The target is a bacterial hemerythrin-like domain-containing protein.

Target sequence: MIMKTINWRDEFSVGVDEMDRQHKKLLTMINRLIEEQHTLTDQKTIAELLDGMIDYAQEHFRAEEFLMAEYDYDRKAWQEMRHKEFIDKTLSFMTAADIGPNILSVALLDFLSSWLVNHILTEDMQYKEFFRSKGLS

Starting binder sequence: MTEEQKEELRELLEEELEIRARTLELLEENAEDKDSPGYRFVVETFLDNSRDNLQVYVRGPGGEPDEEDVEAAEEIFDEVAEEYF

Structure prediction before any mutation:
């Protein structure tokens, strides 16, 4: 089965321009993996393609968590936990053993695409009103 | 959620999770060891993602999640997932 790319939609906006830009960049990186999914055939290839995305995700999470700390967002600790879970799960794909390449690539791409969209629409969306009330846009 | 809405959600999840279970089985058609750490990792990843999707599904566009509705939806999910995985 071929995974389809994810187009940015206005409903993904969390009301903070810099975070929207970073979310768009993460989507672009995931879409590149989807477009190249036929190359996800072994652990080394998976690790090489994920490396840049993981680095950027950590940078994005640090920027997001910095804003949460700066404005004293009361759900910051929960966001940090969810961000750590994403990084840990993604790293697990780089070391997973005894999995056939077809199921591994499908599971990886399903995880990356689903996690980001769900995180934005549920957890990040919760900070939209909070940051708006603080004058951040 | 009304009881009618809960039953409709259960029916939708049964259809979705059955399709996911059959998809995983087809992708590993020669795999006999569904207890392997690798296969279990993949199954757990799919289930975690589907469970997290419920907040988006229950909340709807522009809505805030009702924790009671999310909890009810997750309970239904866990019951259905146990049947297929």
């Amino acid at each position: 089965m071929i995974m389809k790319t994810i187009n940015w939609r206005d409903e993904f906006s969390v009301g903070v321009d810099e975070m929207d830009r970073q979310h768009k960049k993460l989507l672009t990186m995931i879409n590149r993996l989807i477009e190249e999914q036929h190359t996800l055939t072994d652990q080394k290839t998976i690790a090489e393609l994920l490396d840049g995305m993981i680095d950027y995700a950590q940078e994005h999470f640090r920027a997001e968590e910095f804003l949460m700390a700066e404005y004293d967002y009361d759900r910051k600790a929960w966001q940090e936990m969810r961000h750590k879970e994403f990084i840990d799960k993604t790293l697990s794909f780089m070391t997973a053993a005894d999995i056939g390449p077809n199921i591994l690539s499908v599971a990886l791409l399903d995880f990356l695409s689903s996690w980001l969209v769900n995180h934005i629409l549920t957890e990040d969306m919760q900070y939209k009103e909070f940051f708006r009330s603080k004058g951040l846009s | 959620m009304t009881e009618e809405q809960k039953e409709e959600l259960r029916e939708l999840l049964e259809e979705e999770l059955e399709i996911r279970a059959r998809t995983l089985e087809l992708l590993e058609e020669n795999a006999e060891d569904k207890d392997s750490p690798g296969y279990r990792f993949v199954v757990e990843t799919f289930l975690d993602n589907s469970r997290d999707n419920l907040q988006v599904y229950v909340r709807g566009p522009g809505g805030e999640p009702d924790e009671e509705d999310v909890e009810a939806a997750e309970e239904i999910f866990d019951e259905v997932a146990e049947e297929y995985f």

All structures and binding effects described here are computed predictions, not measurements.

What does L27V+E28I+V56D+P65Y do to the starting binder? Its L27 and E28 rest on target I103, V56 meets target N118 and T122, and P65 grazes target Q126.

Result: The mutant is predicted to destabilize the complex. No reliable pose emerges, though placing a charge at the packed position 56 may be costly.

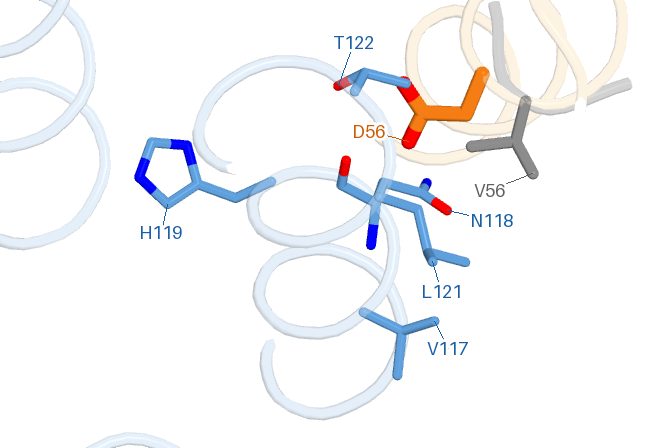
V56D overlaid near target N118 and T122, with the old side chain gray, the new one orange and target residues blue. Each close-up shows one of several predicted models, with close polar atoms joined by dashes; the text counts only contacts that most of the models share.

How does E8I+E15W+E16Q+T23N fare? None of the four original binder residues holds a steady contact.

Result: Predicted to stabilize the complex, this becomes the working design. In a shifted pose, W15 hydrogen-bonds to the target's K4 backbone and packs against its I6, I34 and V117. I8 meets target E11, while Q16 and N23 hydrogen-bond to target N118 and D110, respectively. Covering nonpolar surface with tryptophan plausibly helps, but no swap is isolated.

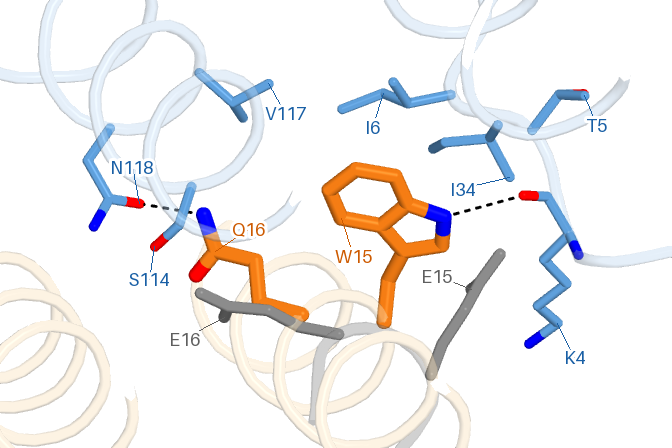
E15W+E16Q beside target K4, I6, I34, V117 and N118.

What follows from N23T+N53S? Binder N23 hydrogen-bonds to target D110, and N53 to target S114 and N118.

Result: The pair is predicted to stabilize the complex and is kept. Both new side chains only brush the target, so their contacts do not explain the gain. Binder L26 settling against target N102 and I103 may contribute.

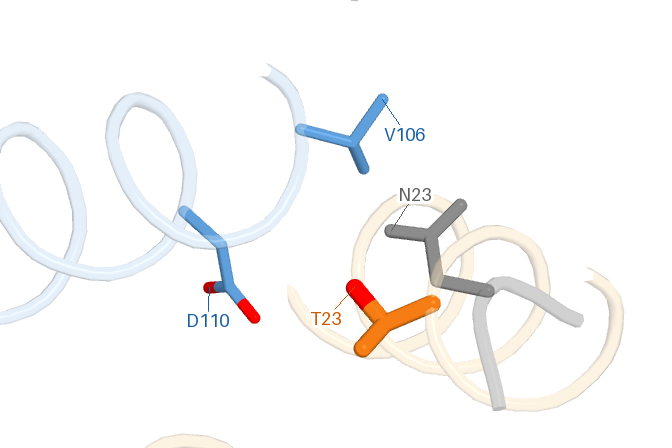
N23T near target V106 and D110.

What about F41Y+V42L+T45M+G60M? Binder F41 and T45 share target K89 and F93, V42 meets target I103 and A107, and G60 skims target L121.

Result: Strong destabilization is predicted. Y41 and L42 lose partners, and M45 gives up a hydrogen bond to target K89, although M60 reaches target E123 and Q126. Together, the larger side chains may seat the second helix poorly.

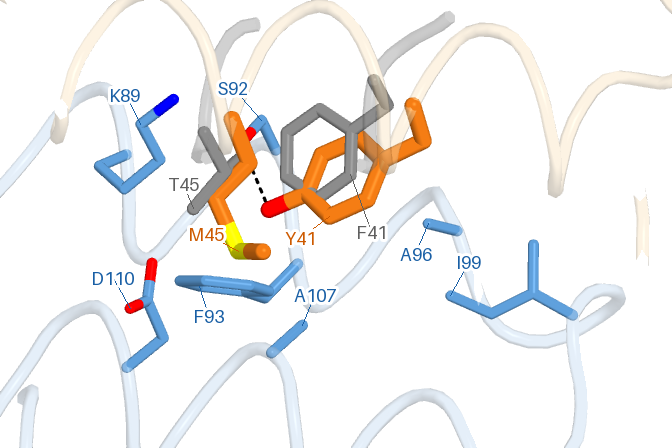
F41Y+T45M among target K89, F93, A96 and A107.

Does L12Q+G38A+N49H+P61Q help or hurt? Binder N49 hydrogen-bonds to target D110 and lies against F111; the other three make glancing contacts.

Result: These swaps are predicted to destabilize the complex greatly. With no dependable pose, disruption of the N49 bond is only one possible cause.

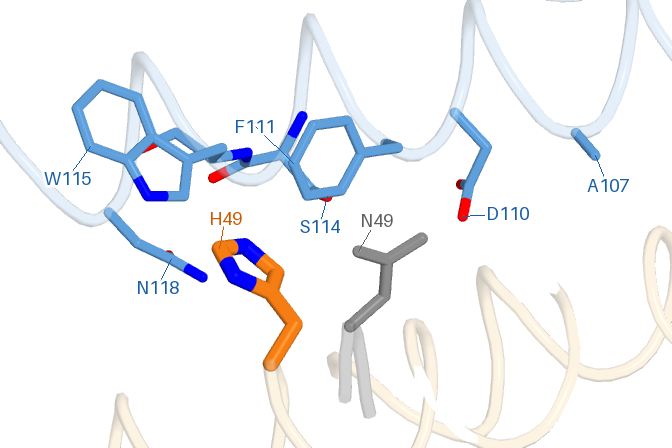
N49H near target D110, F111 and S114.

What happens with I19F+V42T+T45E+G63V? Binder I19 touches target M3 and D110, V42 sits on target I103 and A107, and T45 hydrogen-bonds to target K89. G63 has no regular partner.

Result: The prediction is a much less stable complex. F19 adds target I34 and L109, and E45 forms a salt bridge with target K89, but T42 makes only faint contact. Lost nonpolar packing may outweigh the additions.

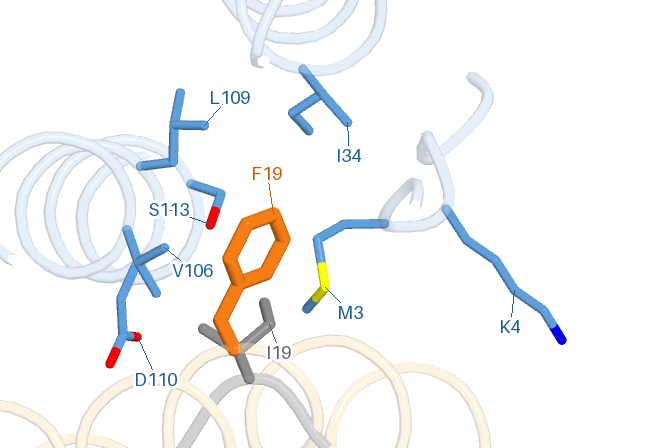
I19F beside target M3, I34, L109 and D110.

How does the complex respond to R22S+D48A? Binder R22 lies against target M1 and V106, while D48 grazes target K89.

Result: The pair is predicted to destabilize it sharply. The pose moves, S22 scarcely reaches the target, and A48 has no lasting contact. Both replacements may be too short.

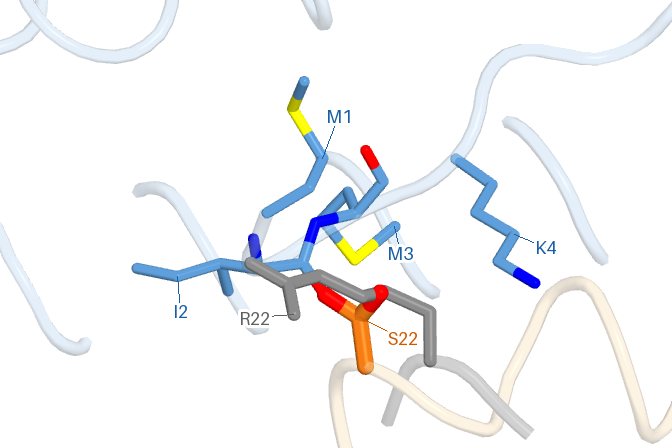
R22S near target M1 and M3.

What is the effect of Q16E+P61V? Binder Q16 hydrogen-bonds to target N118, and P61 brushes target L121 and M125.

Result: A large destabilization is predicted. E16 loses the bond and V61 holds no contact. An added negative charge may be unwelcome on the target helix carrying D110, though the loop swap could also matter.

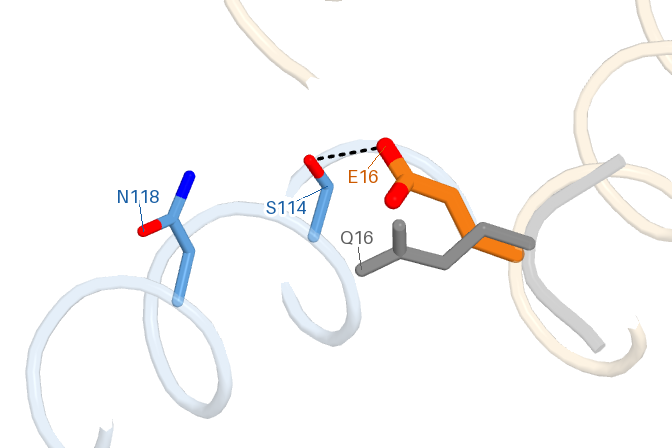
Q16E near target S114 and N118.

What does N49W do alone? The binder's asparagine engages target D110 and F111.

Result: This single swap is predicted to destabilize the complex strongly. W49 lies against target S114, W115 and N118 but forfeits the hydrogen bond to target D110. The site apparently suits a compact polar group better than a bulky ring.

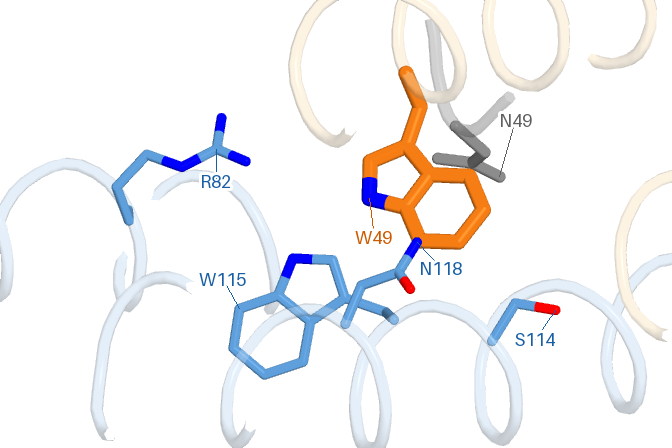
N49W beside target S114, W115 and N118.

Where does L26F+R59K+G62A+E64V lead? Binder L26 contacts target N102, I103 and V106, and R59 skims target T122. G62 shares a backbone hydrogen bond with target L121, and E64 a salt bridge with target R75.

Result: The modelled complex is greatly destabilized. F26 keeps the same partners, but the other three positions disengage. Losing the loop's bonds may contribute, as may extra bulk at 26.

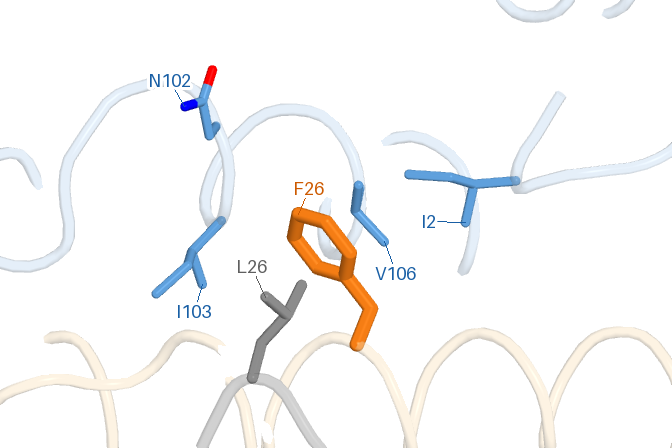
L26F against target N102, I103 and V106.

And L26F+F41I? Binder L26 covers target N102, I103 and V106, while F41 spans target K89, S92, F93, A96 and L104.

Result: The mutant is predicted to destabilize the complex severely. F26 loses target N102, and I41 retains only target S92. This combination seems to pack poorly, but neither swap can be blamed alone.

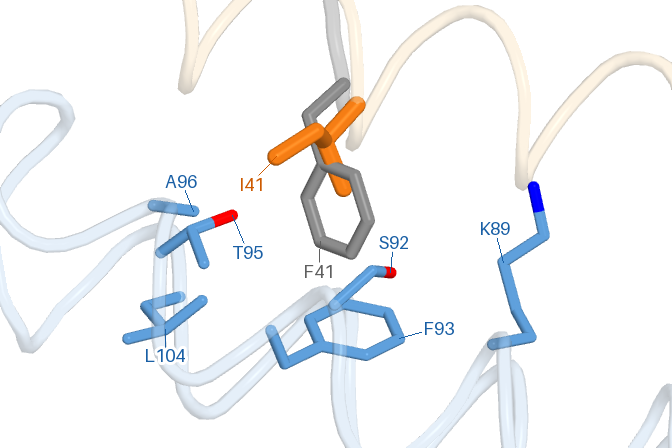
F41I near target S92, F93 and A96.

What comes of T23F+L26G? Binder T23 lightly touches target V106 and D110, beside the patch that L26 covers.

Result: Predicted stability falls steeply. F23 reaches target M1, I103 and V106, while G26 has no steady partner. Glycine removes the leucine's packing and may also loosen the helix.

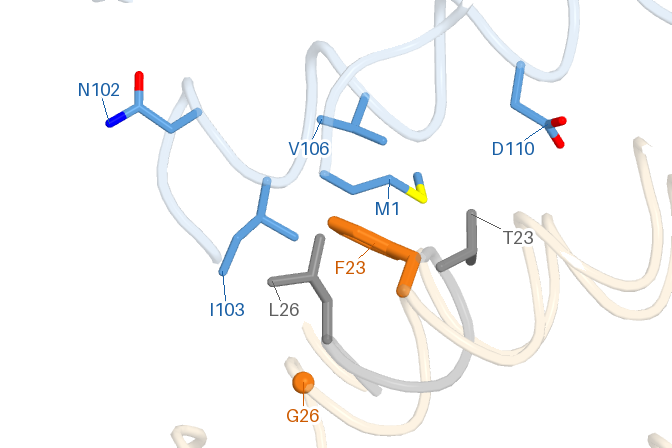
T23F+L26G near target M1, I103 and V106.

How does D33Q fare? This binder loop residue has no persistent target contact.

Result: The swap is predicted to stabilize the complex and joins the working design. Q33 also lacks a partner, so the effect appears indirect. The pose shifts, bringing L12 onto target L121 and W15 onto target I30 and I34, while some polar contacts lapse.

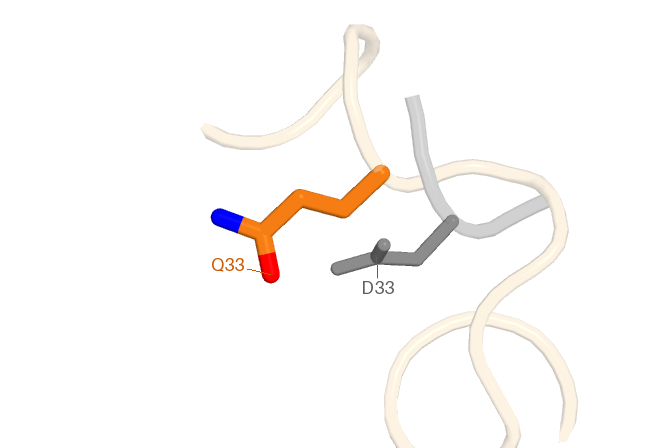
D33Q, with no target residue close enough to draw.

What does L12E+F46L+D52N+P61Y bring? Binder L12 rests on target F12 and L121, F46 grazes target D110, D52 pairs with target R82 and N118, and P61 contacts target R75 and Q126.

Result: The set is predicted to destabilize the complex greatly. In an altered pose, E12 trades nonpolar packing for a salt bridge with target R9, N52 loses the bridge to target R82, and W15 sheds several partners. Any of these losses could matter.

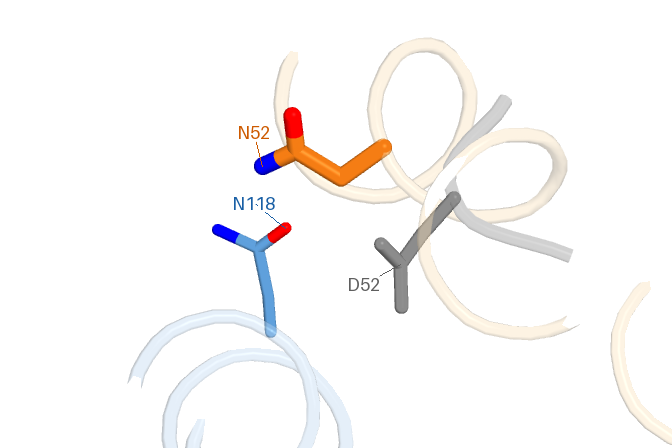
D52N beside target N118.

Does L12H+I19F raise or lower stability? Binder L12 meets target F12 and L121, and I19 meets target M3 and L109.

Result: Destabilization is predicted. H12 merely skims target V117, and F19 gains target I34 as W15 loses it. The two aromatic side chains may compete for space, and histidine may be too polar to replace leucine.

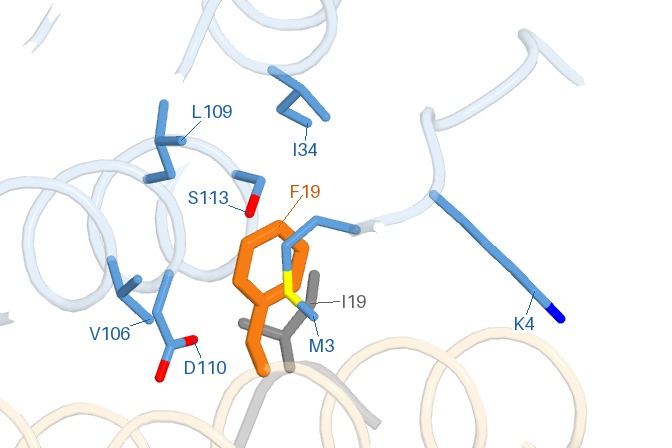
I19F among target M3, I34, L109 and D110.

What about E4Q+E11S+E18R+R20F? Binder E4 sits near the like-charged target E11, and E18 touches target M1. Binder E11 and R20 form salt bridges with target R9 and D110, respectively.

Result: These swaps are predicted to destabilize the complex strongly. The pose changes and both bridges vanish, which probably outweighs any relief of repulsion at position 4.

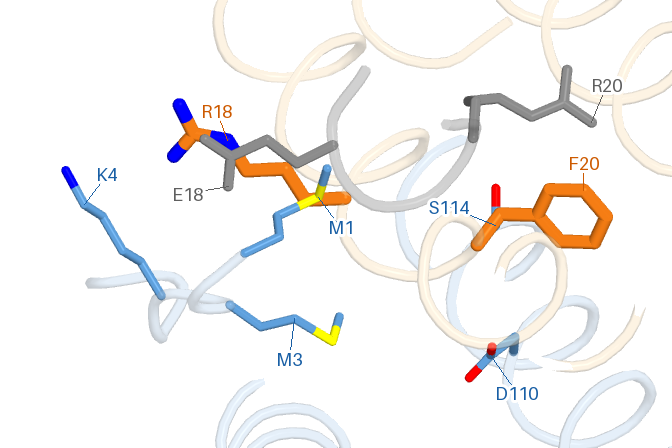
E18R+R20F near target M1, M3 and D110.

What happens with E4L+W15V+Q16E+E18I? Binder E4 neighbors target E11, W15 nestles among target I6, I30, I34 and L116, Q16 touches target V117, and E18 touches target M1.

Result: The complex is predicted to be less stable. L4 and I18 both find packing, but V15 reaches only target K4 and I6, and E16 disengages. Valine is probably too small to fill the tryptophan's site.

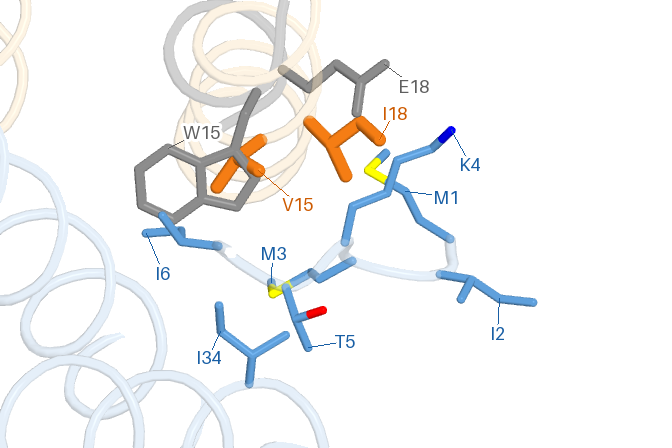
W15V+E18I beside target M1, K4, I6 and I34.

What follows from F41I+T45S+D52E+A81V? Binder F41 covers the patch around target F93, T45 hydrogen-bonds to target K89, and D52 bridges to target R82. A81 has no steady partner.

Result: The mutant is predicted to stabilize the complex and is carried forward. I41 contacts target S92, F93 and A96, S45 joins it on F93, E52 preserves the bridge, and V81 remains unengaged. Isoleucine evidently can serve at 41 in this setting, unlike alongside L26F, though no single swap earns the credit.

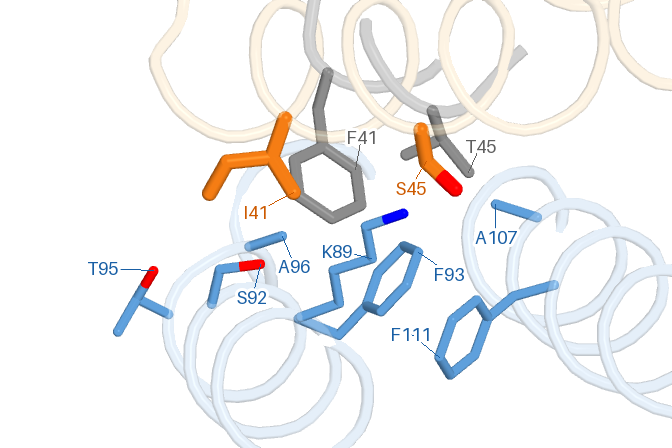
F41I+T45S among target K89, S92, F93 and A96.

This last mutant is the best design overall. It carries E8I+E15W+E16Q+D33Q+F41I+T45S+D52E+N53S+A81V, together predicted to stabilize the complex greatly relative to the start.

Final binder sequence: MTEEQKEILRELLEWQLEIRARTLELLEENAEQKDSPGYRIVVESFLDNSRESLQVYVRGPGGEPDEEDVEAAEEIFDEVVEEYF

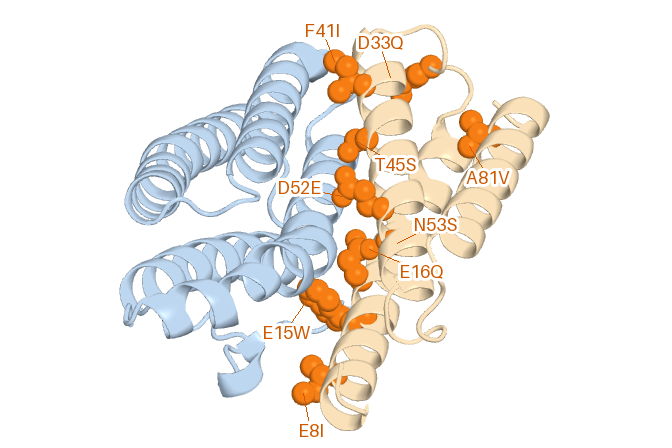
The whole final complex, with the target pale blue, the binder pale orange and side chains that differ from the start as orange spheres.

On the binder's first helix, the predictions favor a large aromatic at 15, where tryptophan covers target I6, I30 and V117 and bonds to the target's K4 backbone. They also favor aliphatic side chains around it: L12 against target F12, I19 against target M3 and L109, and L26 against target I103 and V106. On the second helix, nonpolar residues at 41, 42 and 56 meet target F93, A107 and T122, respectively.

The favored polar contacts center on target D110 and S114, served by neutral amides at binder 16 and 49 and arginine at 20. Acidic residues at binder 11 and 52 pair with target R9 and R82.

The clearest thing to avoid is tryptophan at 49. Less certainly, because the swaps come in groups, the predictions disfavor polar residues at 12, glutamate at 16, phenylalanine at 19 or 26, glycine at 26, and removal of the salt bridges to target R9, R82 and D110.